# Substitutions in a minibinder against a Dysgonomonas acetyltransferase

The target is a ribosomal-protein-serine acetyltransferase from Dysgonomonas. Its site is a mostly helical surface with both nonpolar and charged side chains.

Target sequence: MIEVTDDITLYPLSVDDIFKIFNTLNEEREYMREWLPFVDTTQDAEDTGNYVRYVLQTGEQQFTIYYKDKFVGLAGFKDVDKDNHKTEIGYWLSQHAQGKGIMTQTVRRLLEYAFDEMEMNRVQIKVAINNKKSRNIPEKLGFEVEGIERDGELLVDNEYTDIAVYSLLKREYKK

Starting minibinder, 63 residues: HIMTSGEQELQELLQDLELFLDIAEAYAREVESGEGEEVTEQSRKQFIRAAKRFSERVKKFLQ

The binder's first two helices cover target V15, I18, F19 and F22 and meet the charges of target D16, D44, E46 and R53. All structures and outcomes here are computed, and none is measured. Each trial makes its substitutions in the running best binder, initially the starting design, and is compared with it.

## Trial 1: S5P

Binder S5, early in helix 1, has no stable contact with the target. With proline, predicted binding is essentially unchanged, and the substitution is dropped. Proline makes no lasting contact either, which may explain the tolerance, although some packing elsewhere is lost.

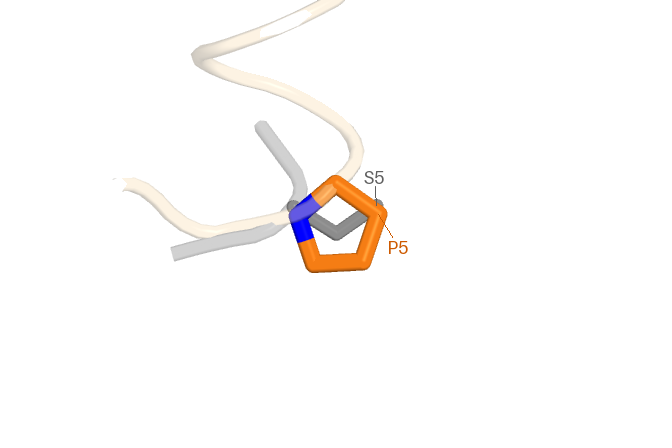
S5P, with the old side chain gray and the new one orange; target residues, blue in other close-ups, are too distant to appear. The close-ups each come from a single predicted structure, whose polar contacts are dashed; the text follows the consensus of the predictions, so the two can differ.

## Trial 2: Y27I+Q42M

Binder Y27 in helix 1 rests against target F19, while binder Q42 in helix 2 hydrogen-bonds to target N23 and N26. The pair ranks far worse. Isoleucine still meets target F19 and methionine touches target N23, but the hydrogen bonds disappear. Their loss, the missing aromatic ring, or both could be responsible.

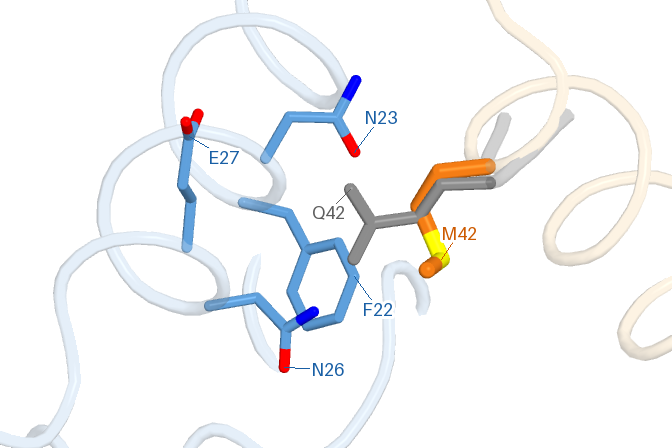
Q42M beside target F22, N23, N26 and E27.

## Trial 3: L19H+Q42M

Binder L19 in helix 1 lies against target E46, G49, N50 and R53, and binder Q42 bonds to target N23 and N26. The predicted loss is large. The binder cannot be placed reliably on the target, so there are no new contacts to explain the result.

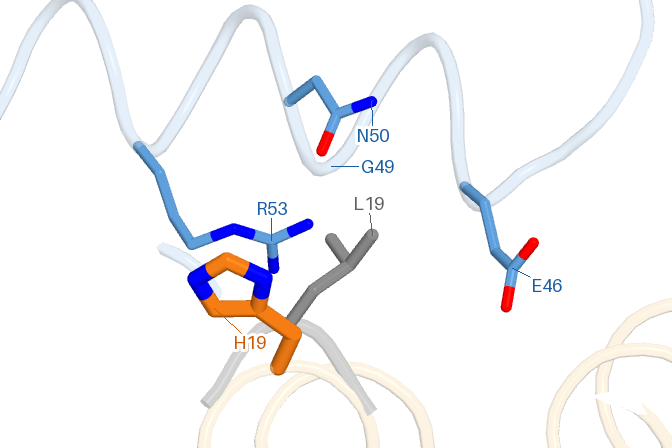
L19H with target E46, G49, N50 and R53.

## Trial 4: L19W+S43W

Binder L19 covers target G49 and its neighbours; binder S43 in helix 2 touches target F19 and hydrogen-bonds to target N23. Predicted binding is weaker. Both tryptophans reach target V15 and I18 as the binder shifts, and target R53 trades its salt bridges with binder E18 and D22 for pairing with binder D16. The rings may be too bulky for the original fit.

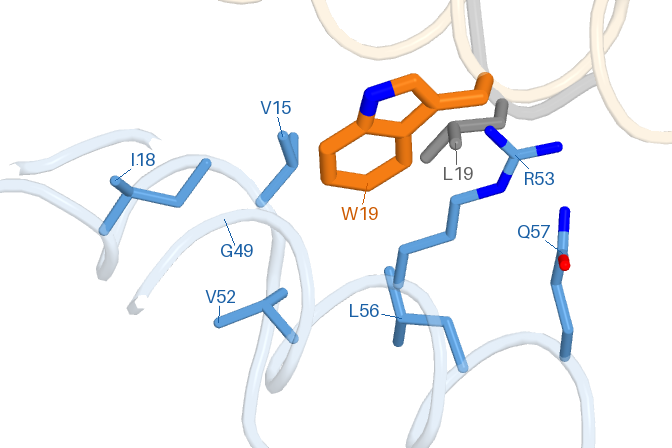
L19W, with the old binder overlaid on the new pose, near target V15, I18, G49, V52 and R53.

## Trial 5: E25Q+E30L

In helix 1, binder E25 sits near the similarly negative target D16, and binder E30 only grazes target F19. Predicted affinity increases, and this design becomes the running best. Glutamine hydrogen-bonds to target D16 and touches target V15, while leucine settles against target F19. Relief of charge repulsion and better nonpolar contact are both plausible causes, and the trial does not separate them.

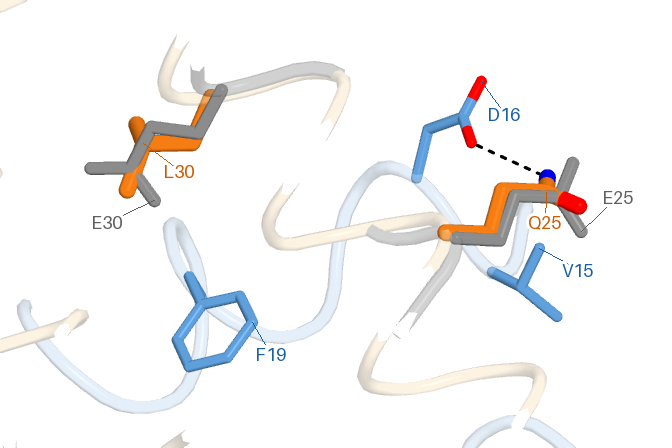
E25Q+E30L with target V15, D16 and F19.

## Trial 6: A26I+Q46I

Binder A26 in helix 1 nestles against target D16, I18 and F19. Binder Q46 in helix 2 contacts target F22, D44 and A45, hydrogen-bonding to the backbone of the last. The predicted effect is strongly negative. Binder I26 keeps alanine's partners, whereas binder I46 meets target F19 and F22 without the hydrogen bond. That missing bond or crowding at position 26 could account for the loss.

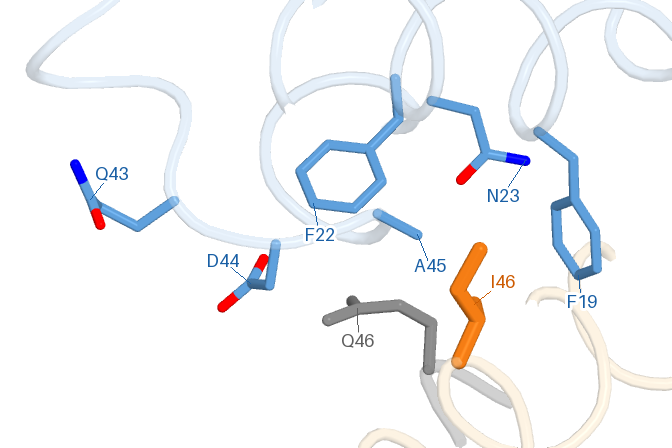
Q46I among target F19, F22, D44 and A45.

## Trial 7: L19W

Binder L19, which touches target E46, G49, N50 and R53, now changes alone. Predicted binding is much weaker. Tryptophan lies against target I18, A45, E46 and G49, while binder I23, A26 and Q46 lose hold of target E46, I18 and F22, respectively. The large ring probably disturbs the surrounding fit.

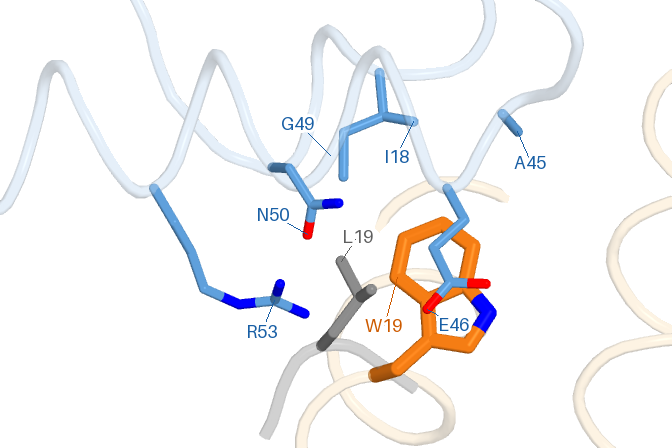
L19W near target I18, A45, E46 and G49.

## Trial 8: L19Y+D22W

Binder L19 sits over target G49; one turn along, binder D22 touches target V15 and forms a salt bridge with target R53. Predicted affinity decreases sharply. The modelled placement is too uncertain to assign contacts, so crowding by the aromatic rings is only a guess.

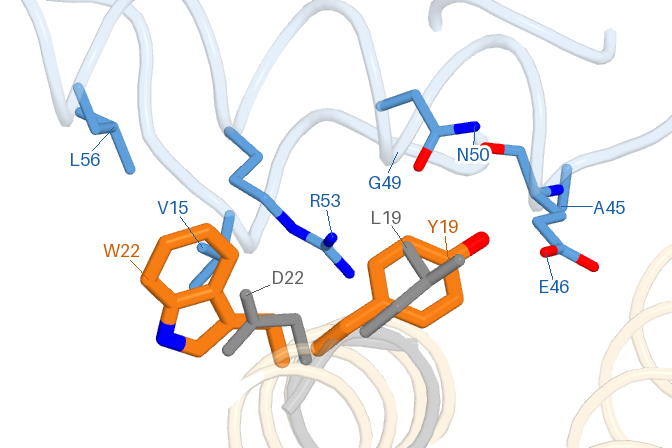
L19Y+D22W with target V15, E46, G49, N50 and R53.

## Trial 9: Y27F+R49K

Binder Y27 leans on target F19, and binder R49 in helix 2 forms a salt bridge with target D44. The design ranks about the same and is not kept. Phenylalanine and lysine preserve these interactions, suggesting that a ring and a positive charge suffice.

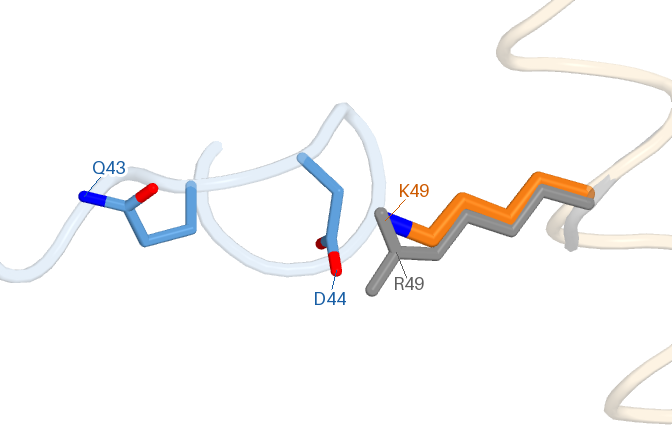
R49K beside target Q43 and D44.

## Trial 10: R29Y

Binder R29 in helix 1 lies against target D16 and pairs with its charge. The predicted effect is neutral, so arginine stays. Tyrosine keeps the contact without the salt bridge, which may therefore contribute little or be offset by the ring's packing.

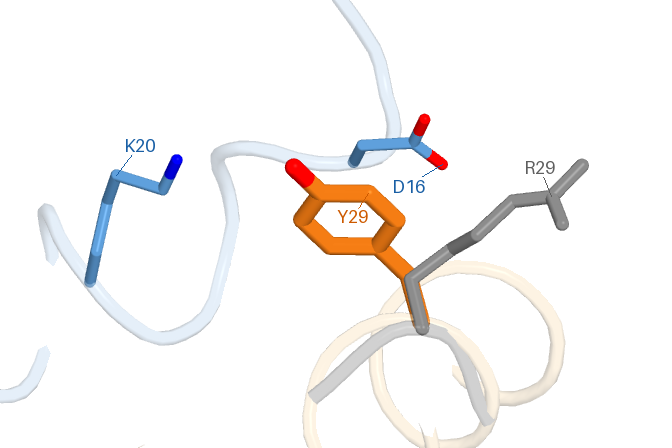
R29Y near target D16 and K20.

## Trial 11: L19Y

Tyrosine alone replaces binder L19, which spans target E46, G49, N50 and R53. A large predicted loss follows. Of those partners, tyrosine retains only target R53. Glycine leaves a shallow hollow on a helix, and leucine seems to fit the one at target G49 better than a rigid ring does.

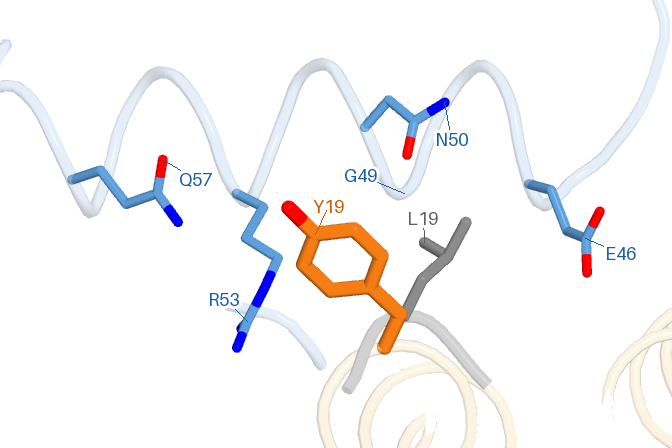
L19Y with target E46, G49, N50, R53 and Q57.

## Trial 12: R49K+A50I

In helix 2, binder R49 pairs with target D44 and binder A50 touches target E46. Predicted affinity is about level, and neither substitution is kept. Isoleucine adds contact with target A45, but lysine only brushes target Q43 and D44, and binder Q46 loses its packing against target A45. These changes may cancel.

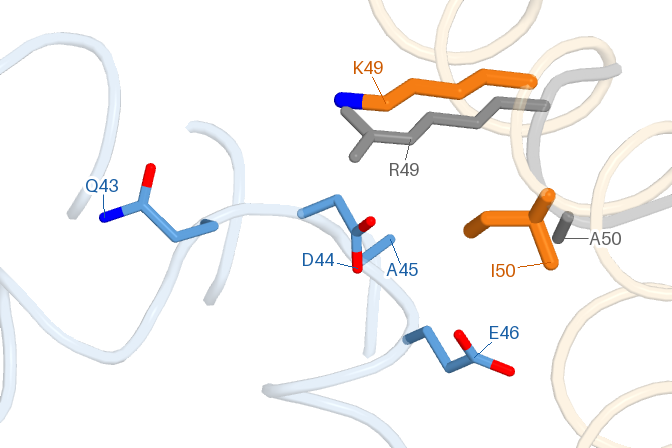
R49K+A50I alongside target Q43, D44, A45 and E46.

## Trial 13: E9A+I23T

In helix 1, binder E9 has no lasting target contact, while binder I23 touches target F19 and E46. The predicted effect is negative. Alanine gains no partner, and threonine keeps only target F19. The smaller, more polar side chain at position 23 is a plausible cause, though it is not tested alone.

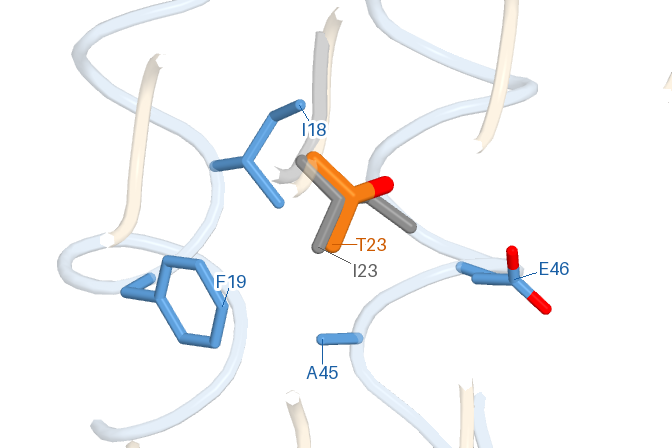
I23T among target I18, F19, A45 and E46.

## Trial 14: D22M

Binder D22 contacts target V15 and forms a salt bridge with target R53. Methionine brings a predicted gain and is carried forward in the running best. It reaches across target V15, I18, V52 and R53. Target R53 also gains a backbone hydrogen bond involving binder Q15 and loses contact with binder L19. Covering this largely nonpolar patch probably outweighs the lost salt bridge, especially as binder E18 still pairs with target R53.

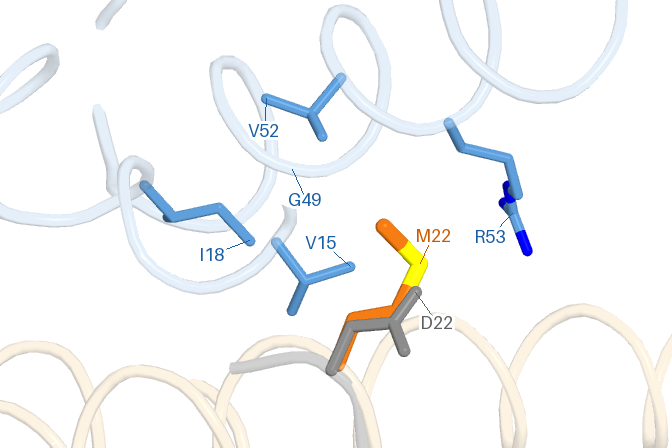
D22M with target V15, I18, G49, V52 and R53.

## Trial 15: D16S+E35Q

Neither binder D16 in helix 1 nor binder E35 in the loop holds a target contact. Predicted binding is much the same, and the running best stands. The replacements also lack stable partners, which likely explains why removing these charges matters little.

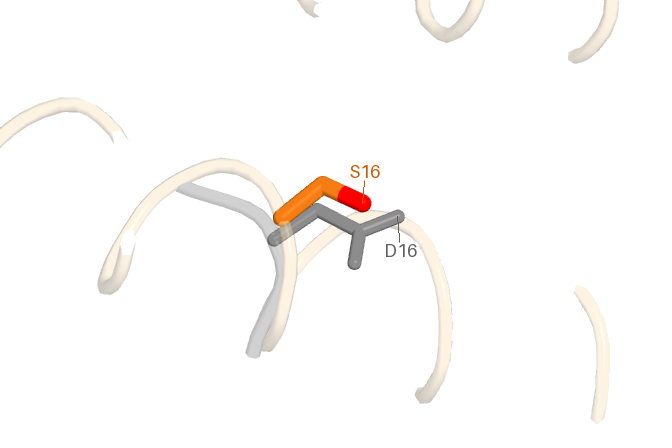
D16S, with no target residue near enough to draw.

## Trial 16: E18W+L19K

Binder E18 in helix 1 forms a salt bridge with target R53, and binder L19 rests on target E46, G49 and N50. This pair ranks far worse. Tryptophan contacts target R53 and Q57, while lysine abandons leucine's partners and brings its positive charge close to target R53. Repulsion, lost packing and the missing salt bridge may all contribute.

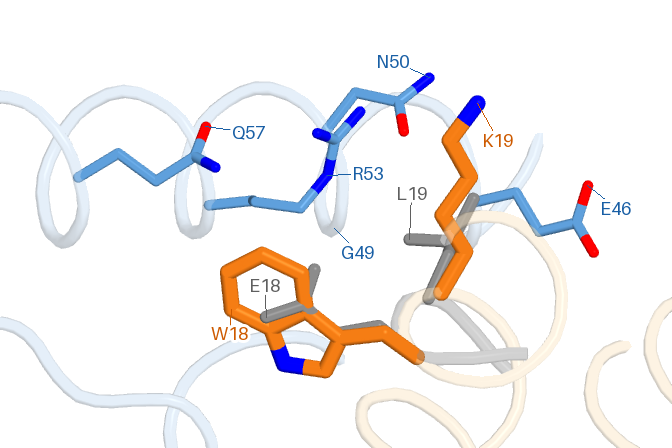
E18W+L19K near target E46, G49, N50, R53 and Q57.

## Trial 17: S43Y+R53N

In helix 2, binder S43 touches target F19 and hydrogen-bonds to target N23, while the binder's own R53 forms salt bridges with target D44 and E46. Predicted affinity decreases. Tyrosine keeps serine's neighbours without the hydrogen bond, and asparagine offers only hydrogen bonding to target E46. A new salt bridge from binder R57 to target E46 apparently fails to make up for these losses.

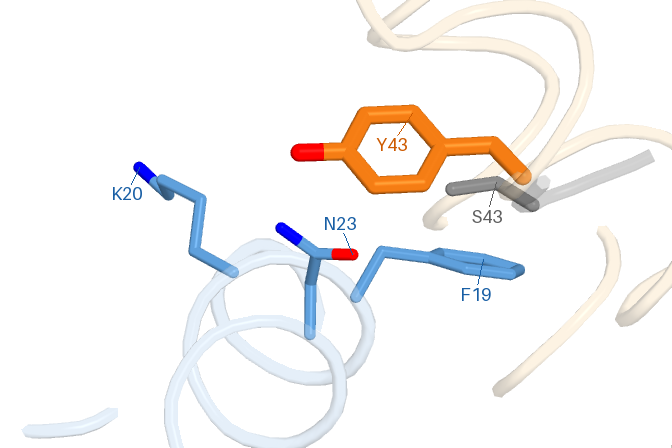
S43Y beside target F19, K20 and N23.

## The resulting design: D22M+E25Q+E30L

The overall best combines the substitutions of trials 5 and 14. It ranks far better than the start, and its interface is predicted with confidence.

Final sequence: HIMTSGEQELQELLQDLELFLMIAQAYARLVESGEGEEVTEQSRKQFIRAAKRFSERVKKFLQ

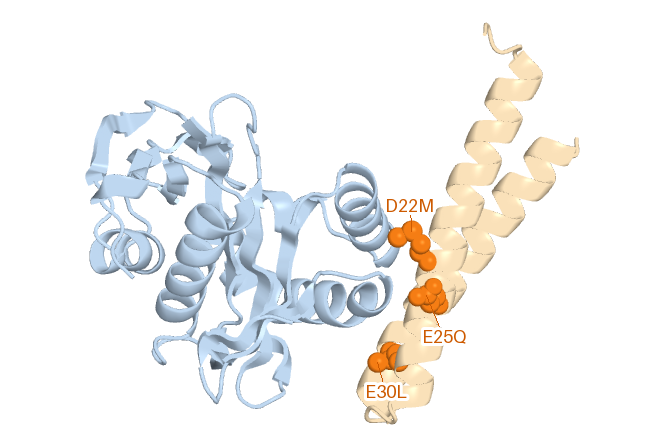
The final complex, with the target pale blue, the binder pale orange and the D22M+E25Q+E30L side chains as orange spheres.

## What this target wants from a binder

The predictions favor a nonpolar face on binder helix 1: leucine at 19 over target G49, methionine at 22 across target V15, I18 and V52, and binder I23, A26, L30 and an aromatic residue at 27 around target F19.

Around that core, they favor complementary polar groups. Binder E18 pairs with target R53, neutral binder Q25 meets target D16, and positive side chains at binder 49 and 53 face the acidic patch of target D44 and E46. Binder S43 and Q46 hydrogen-bond to target N23 and the target A45 backbone, respectively. Binder position 29 accepts arginine or tyrosine.

The clearest thing to avoid is a large aromatic residue at binder position 19. With less certainty, because the evidence comes from paired substitutions, the predictions also disfavor like charges beside target D16 or R53, added bulk at binder 26 or 43, threonine at binder 23, and removing the polar interactions of helix 2.